Mutating a nanobody against a Dendrobium reverse transcriptase

The target is a reverse transcriptase from Dendrobium, possibly just one domain of it, and the binder is a nanobody (VHH).

Target sequence: MKPRHILVGDLVLRSIEAAGKGPQQNKLSPLWEGPYLVAAMVKPGTFKLKDAEGKMLPRTWNIENLRKYYQ

Starting nanobody: QVQLQESGGGLVQAGGSLRLSCAASGTSPSSTFKGWYRQAPGKERELVAGIFRTGDTLYADSVKGRFTISRDNAKNTVYLQMNSLKPEDTAVYYCAVFELDGGRRRVLKRYWGQGTQVTVSS

In silico complex, binder last:
């Protein structure tokens, strides 16, 4: 098993459930939302994210709740 | 369609300087994020520097204080000034532009240039 490799500067999706958001039934919404830019690695497997406008999200995100976004 | 063309790479001795340019076409100067990434042989492409539409910047720790990203929106061009170059900066440098998709979904799309080689000799 190899862990996901997420680096600063990657785009990622985040889990809606882990974000503490409401139900995932919003217009065929996926379980994942984003993408977000990885702005920092606080510690291995834990990241700070920025949205498309450059605003830092209010908390850190564990790699288990993130997926690398491929274009 | 979107095209990104890097220039300014080359061979330089350690301690030297280079300035990379990335001319964009087919994109808006108001792109959400513009950046420079690099890839050394056998390594993954990593962020070097980026600049958001707001002007906020982001740098890899390994280049802070040595590299400066800037842009010229009138020319739809982004620059990377690289000072105090080290052999470990040797890589292909890629320009990237992130734009919101024109639909209501607001999905970021990433576009890459073809890359420019930077080689720093000791």
């Amino acid at each position: 098993m190899k862990p996901r490799h997420i680096l600063v500067g990657d785009l990622v999706l985040r889990s809606i459930e882990a974000a503490g958001k409401g139900p995932q039934q919003n217009k065929l919404s996926p379980l994942w939302e984003g993408p977000y830019l990885v702005a920092a690695m606080v510690k291995p497997g834990t990241f700070k994210l920025k949205d498309a406008e450059g605003k830092m999200l209010p908390r850190t995100w564990n790699i288990e709740n993130l997926r690398k976004y491929y274009q | 369609q979107v095209q990104l063309q890097e220039s300014g790479g080359g061979l330089v001795q350690a301690g030297g300087s280079l300035r990379l340019s990335c001319a964009a076409s087919g994109t808006s100067p108001s792109s959400t994020f513009k950046g420079w990434y690099r890839q050394a042989p056998g390594k993954e492409r990593e962020l070097v520097a980026g600049i958001f539409r707001t002007g906020d910047t982001l740098y890899a720790d390994s280049v802070k204080g040595r590299f400066t990203i800037s842009r010229d929106n009138a020319k739809n061009t982004v620059y990377l000034q690289m000072n105090s170059l080290k052999p470990e900066d040797t890589a292909v440098y890629y320009c990237a532009v992130f734009e919101l998709d024109g639909g209501r979904r607001r999905v970021l799309k990433r576009y890459w240039g073809q890359g420019t080689q930077v080689t720093v000799s000791s």

The site spans target strands carrying Gly9, Leu11, Leu37 and Lys50, and loops carrying Pro35, Ala52 to Gly54, and Gln71. Numbering is sequential along each chain, with no antibody scheme applied. All structures and binding outcomes here are computed, not measured. Each mutant is compared with the parent sequence, meaning the best design so far, and all mutations are in the nanobody.

Mutant 1. A colleague expects Arg105 to Met with Tyr111 to Thr to weaken binding. Do you agree?

Result: No, predicted binding is comparable. Neither CDR3 position touches the target steadily before or after, which may explain the tolerance, although framework Glu44 loses its packing on target His5. The parent sequence stays.

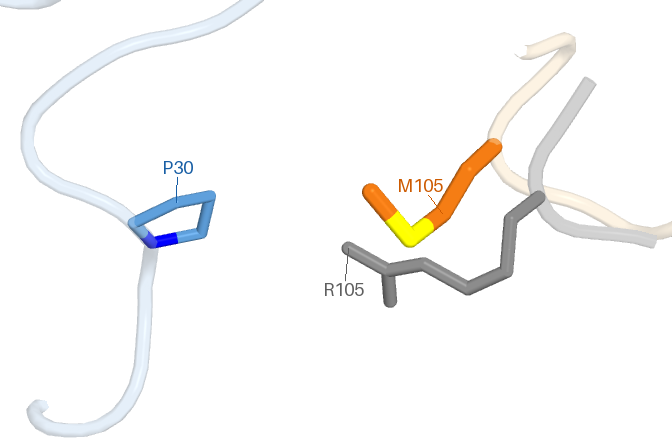
Arg105 to Met near target Pro30, with the old side chain gray, the new one orange and the target blue, as in all close-ups. These views use one predicted model apiece and draw its polar contacts as dashes; the text goes by what most predictions agree on, which may be fewer bonds.

Mutant 2. Does combining Phe33 to Trp, Phe52 to Glu and Arg106 to Ser raise, lower or preserve binding?

Result: It lowers predicted binding, and the mutations are dropped. No reliable pose emerges. In the parent, both phenylalanines rest on target Leu37, and Arg106 pairs with target Glu53. A carboxylate at 52 plausibly suits that leucine poorly.

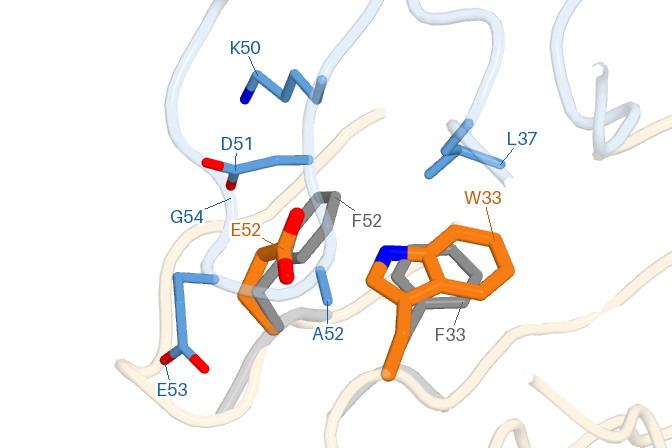
Phe52 to Glu and Phe33 to Trp, laid onto the parent pose by target Leu37 and Lys50 to Gly54.

Mutant 3. Judge Phe52 to Arg, Leu58 to Val and Phe98 to Gly: does binding drop?

Result: Yes, it is predicted to drop, with no dependable pose, so the parent stays. The original residues cover target Leu37, Ala39 and Leu11, respectively. Adding charge at one position while shrinking the others probably erodes nonpolar packing.

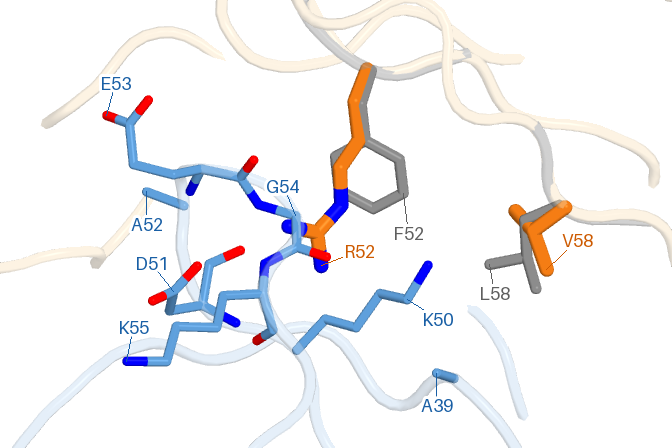
Phe52 to Arg and Leu58 to Val, laid onto the parent pose by target Ala39 and Lys50 to Lys55.

Mutant 4. Is a colleague correct that Phe33 to Trp, Val107 to Gln and Arg110 to His give poorer binding?

Result: Yes, binding is predicted to weaken, and the parent is kept. The pose is uncertain. In the parent, Phe33 meets target Leu37, Val107 grazes target Pro35, and Arg110 lies against target Leu11. Histidine may lack the reach for that last contact, but the mutations cannot be judged separately.

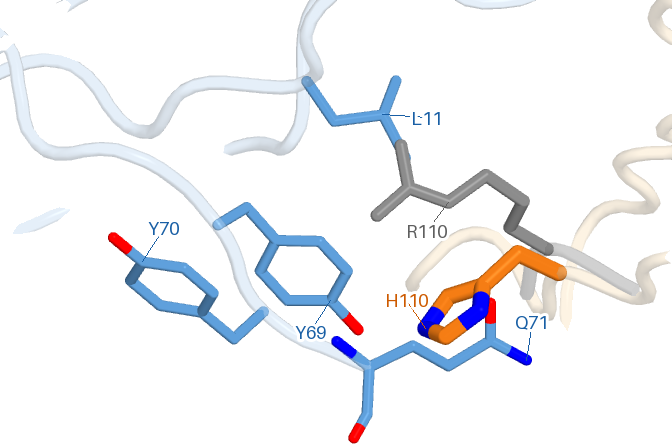
Arg110 to His, laid onto the parent pose by target Leu11 and Tyr69 to Gln71.

Mutant 5. Indicate whether Phe98 to Leu with Val107 to Ile raises, lowers or preserves binding.

Result: It raises predicted binding, and this becomes the parent sequence. In CDR3, Leu98 keeps the packing on target Leu11, while Ile107 still only brushes target Pro35. Nanobody Trp112 gains a hydrogen bond to the backbone of target Gln71, so the loop may settle more favorably.

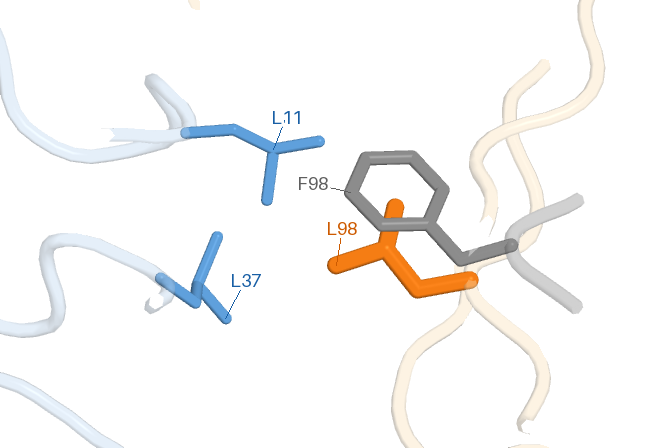
Phe98 to Leu beside target Leu11 and Leu37.

Mutant 6. Judge Phe52 to Ile, Arg106 to Ser and Leu108 to Arg: does binding fall?

Result: Yes, predicted binding falls steeply, and the set is discarded. The model finds no convincing pose. Phe52 had covered target Leu37 and Lys50, Leu108 had rested on target Ala52, and Arg106 made only slight contact. Losing the ring or putting charge against alanine could each be costly.

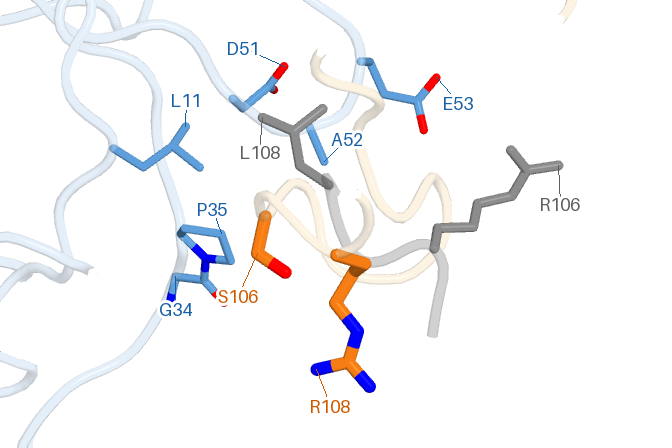
Leu108 to Arg and Arg106 to Ser, laid onto the parent pose near target Pro35, Ala52 and Glu53.

Mutant 7. A colleague thinks Pro29 to Ser, Ser31 to Ile and Asp56 to Asn weaken binding. What is your opinion?

Result: No, predicted binding is stronger, and all three are carried forward. The two CDR1 positions remain without steady contact, Asn56 in CDR2 now grazes target Gly54, and the Trp112 hydrogen bond disappears. Removing a negative charge near target Glu53 might help, but the contacts do not explain the gain.

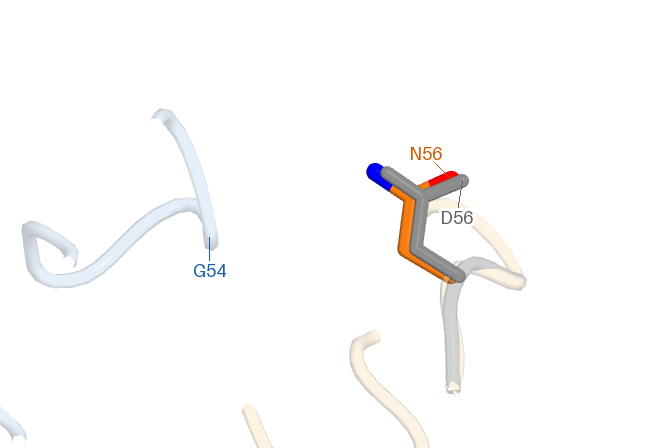
Asp56 to Asn beside target Gly54, with the old binder laid onto the new pose.

Mutant 8. Do Phe52 to Trp, Asn56 to Pro and Arg110 to Ala raise, lower or preserve binding?

Result: They lower predicted binding sharply, leaving no trustworthy pose, and the parent stands. Alanine cannot reproduce Arg110's side-chain hydrogen bond to the backbone of target Gly9. Tryptophan may crowd Phe52's place against target Leu37, Lys50 and Gly54, and proline may distort CDR2.

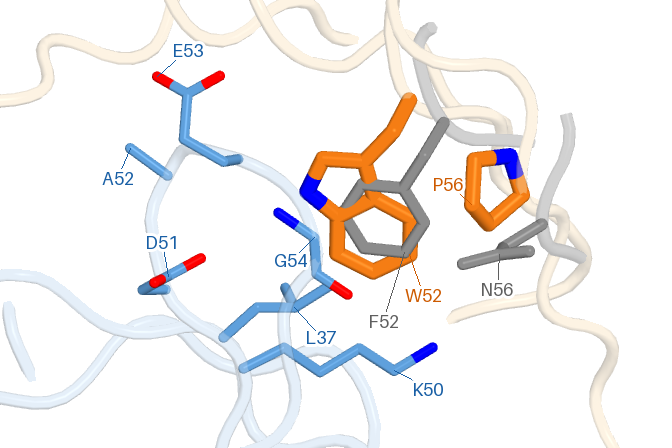
Phe52 to Trp and Asn56 to Pro near target Leu37 and Lys50 to Gly54.

Mutant 9. Judge Thr32 to Ile, Lys34 to Met and Leu98 to Pro: does binding drop?

Result: Yes, the predicted drop is large, and none is kept. No pose is well supported. Thr32 had hydrogen-bonded to the backbone of target Ala52, while Lys34 had no steady contact. Proline could disrupt both the start of CDR3 and Leu98's packing on target Leu11.

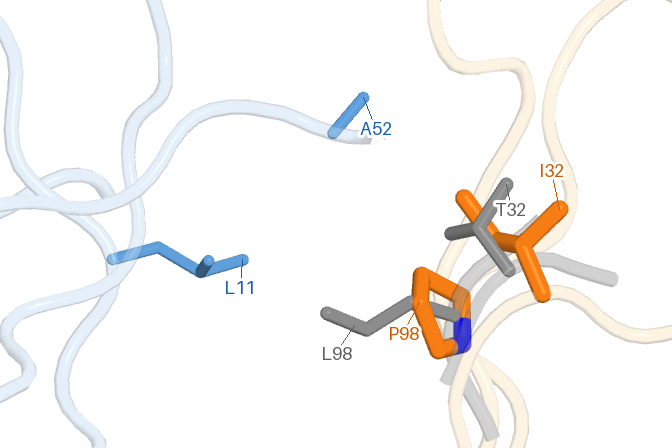
Leu98 to Pro and Thr32 to Ile, laid onto the parent pose by target Leu11 and Ala52.

Mutant 10. Is it true, as a colleague suspects, that Thr32 to Val, Thr57 to Ile and Arg105 to Asn impair binding?

Result: No, predicted binding improves, giving a new parent sequence. Val32 trades the hydrogen bond for a light touch on target Ala52, so that bond appears dispensable. Position 57 still skims target Lys50, and 105 has no steady partner. These contacts leave the improvement unexplained.

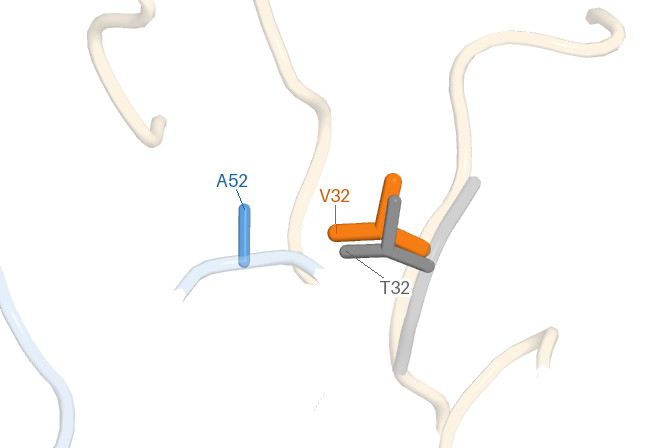
Thr32 to Val beside target Ala52.

Mutant 11. Indicate how Leu100 to Met, Leu108 to Met and Arg110 to Leu affect binding.

Result: They greatly lower predicted binding and are not retained. Met100 picks up target Ala52 as position 108 leaves it, and the backbones at 108 and 110 bond to target Tyr69 and Gln71. However, Leu110 loses arginine's hydrogen bond to target Gly9 and its packing on Leu11, and framework Leu47 loses a backbone bond to target Val8. Those losses probably outweigh the gains.

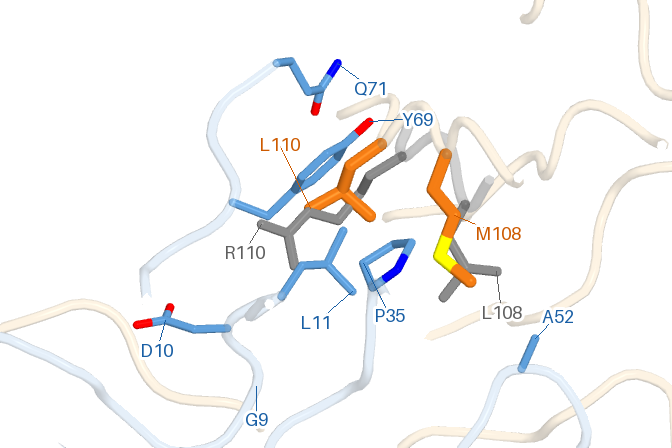
Leu108 to Met and Arg110 to Leu near target Gly9, Leu11, Pro35, Ala52, Tyr69 and Gln71.

Mutant 12. Judge Val32 to Ile, Phe33 to Trp and Phe52 to Tyr: does binding decline?

Result: Yes, predicted binding declines steeply, with no reliable pose, and the parent stays. All three side chains grow beside target Leu37 or Ala52. Phe52 had fitted against target Leu37, Lys50 and Ala52 to Gly54, where even an added hydroxyl may be hard to accommodate.

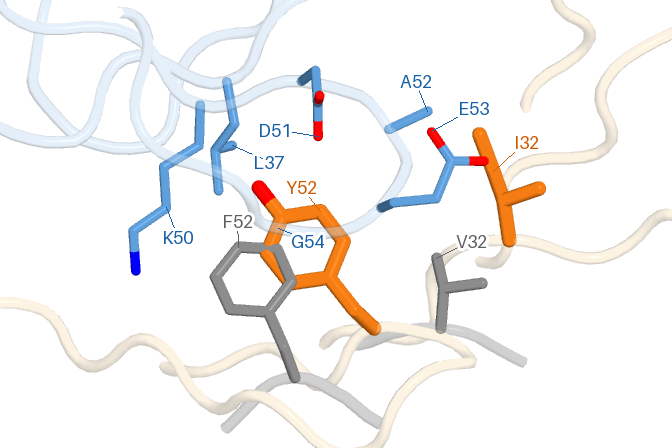
Phe52 to Tyr and Val32 to Ile near target Leu37 and Lys50 to Gly54.

Mutant 13. A colleague expects poorer binding from Val32 to Phe, Phe52 to Ile and Asn56 to Phe. Is that so?

Result: Yes, predicted binding is far poorer, and the set is dropped. The complex cannot be placed with confidence. Positions 32 and 56 had only brushed the target's Ala52 to Gly54 loop, and rings there apparently cannot replace the broad contact of Phe52.

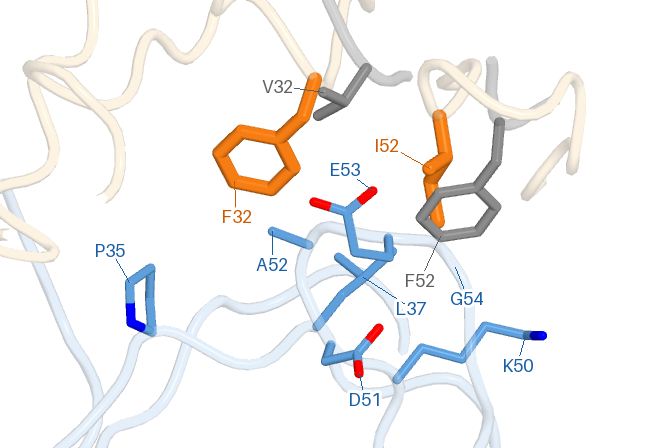
Phe52 to Ile and Val32 to Phe near target Pro35, Leu37 and Lys50 to Gly54.

Mutant 14. Do Phe33 to Trp, Leu58 to Asp and Leu100 to Ala raise, lower or preserve binding?

Result: They raise predicted binding and join the parent sequence. Asp58 exchanges packing on target Ala39 for a salt bridge with target Lys50, to which Asn56 now hydrogen-bonds. Trp33 still covers target Leu37, and Ala100 grazes target Ala52. Ile107 gains target Leu11 and Pro35, while Leu108 loses Pro35 and Leu47 its backbone bond to target Val8. The charge pair is a plausible contributor, and Trp33 is evidently tolerated here despite appearing in weaker mutants.

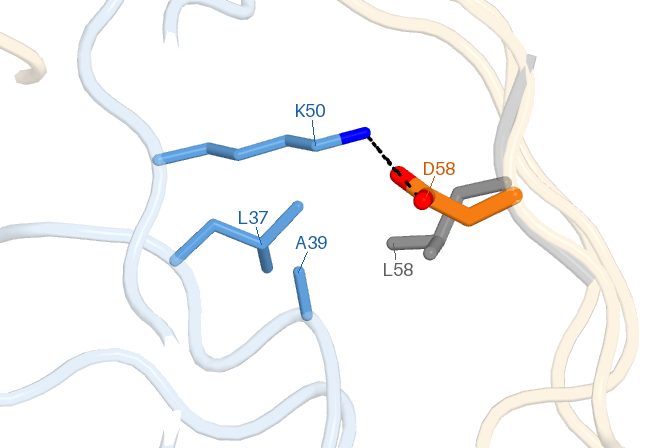
Leu58 to Asp beside target Leu37, Ala39 and Lys50.

Mutant 15. Judge Asp58 to Ser, Leu98 to Thr and Arg104 to Lys: does binding drop?

Result: Yes, predicted binding drops heavily, so the parent is kept. Ser58 cannot form the salt bridge, and the pose shifts. Thr98 still meets target Leu11, but Phe52 leaves target Lys50 and gains Leu11, while position 104 moves from near target Glu53 toward Lys27 to Leu31. The charge pair may have helped hold the nanobody in register.

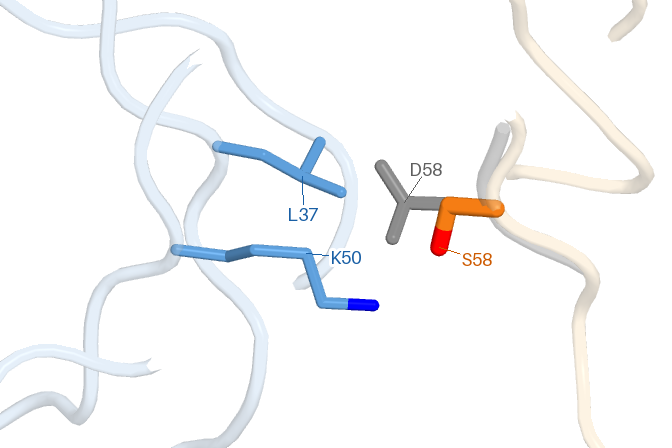
Asp58 to Ser near target Leu37 and Lys50, with the old binder laid onto the new pose.

Mutant 16. Is a colleague correct that Asn56 to Arg, Asp58 to Ala and Leu108 to Ile weaken binding?

Result: Yes, predicted binding is much weaker, without a credible pose, and none is adopted. Target Lys50 loses both polar partners and may be repelled by Arg56. Leu108 had bonded to target Tyr69 through its backbone, which a branched isoleucine might also disturb.

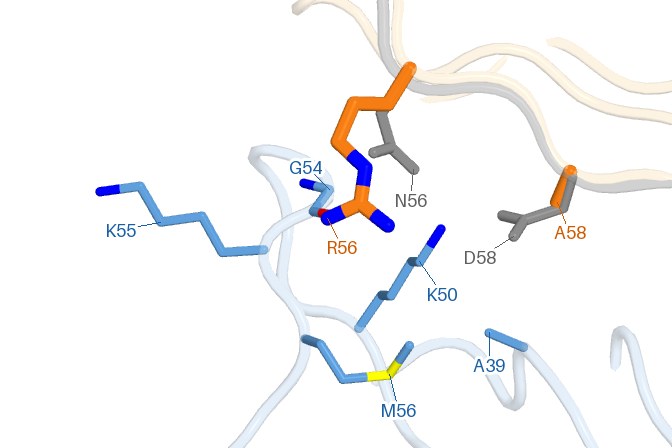
Asn56 to Arg and Asp58 to Ala, laid onto the parent pose by target Ala39, Lys50 and Gly54 to Met56.

Mutant 17. Indicate whether Asp58 to Glu, Ala100 to Trp and Arg104 to Lys raise, lower or preserve binding.

Result: They lower predicted binding substantially, and the parent stays. No dependable pose is found. Glutamate keeps the charge but may be too long for the pairing with target Lys50. Alternatively, tryptophan may crowd target Ala52, which Ala100 and Arg104 had only grazed.

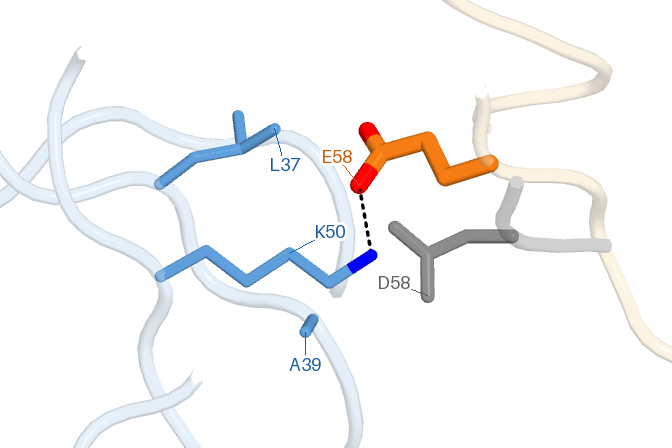
Asp58 to Glu beside target Leu37, Ala39 and Lys50.

The best design is mutant 14, which also carries the mutations of mutants 5, 7 and 10. It has a confidently modelled interface and is predicted to bind far better than the starting nanobody.

Final sequence: QVQLQESGGGLVQAGGSLRLSCAASGTSSSIVWKGWYRQAPGKERELVAGIFRTGNIDYADSVKGRFTISRDNAKNTVYLQMNSLKPEDTAVYYCAVLEADGGRNRILKRYWGQGTQVTVSS

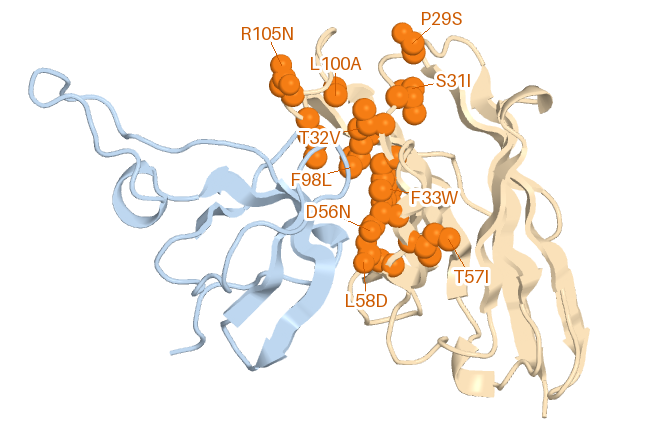
The final complex, with the target pale blue, the nanobody pale orange and side chains that differ from the start as orange spheres.

What does this target want from a binder? Because the mutations come in groups, single-position preferences are inferences. The predictions favor aromatic cover for target Leu37, from Phe52 and from Trp or Phe at 33, with aliphatic Leu98 and Ile107 on target Leu11 and compact Val32 against target Ala52. They favor short polar partners for target Lys50, namely Asp58 and Asn56. Arg110 supplies both a hydrogen bond to the backbone of target Gly9 and packing on Leu11, while framework Tyr37 and Leu47, never mutated, also meet Gly9.

The predictions argue against replacing Phe52, Arg110 or Leu108, since every mutant that does so fares worse. They also disfavor giving up Asp58 once it pairs with target Lys50, putting Gly, Pro or Thr at 98, and adding large rings at 32, 56 or 100 beside the target's Ala52 to Gly54 loop.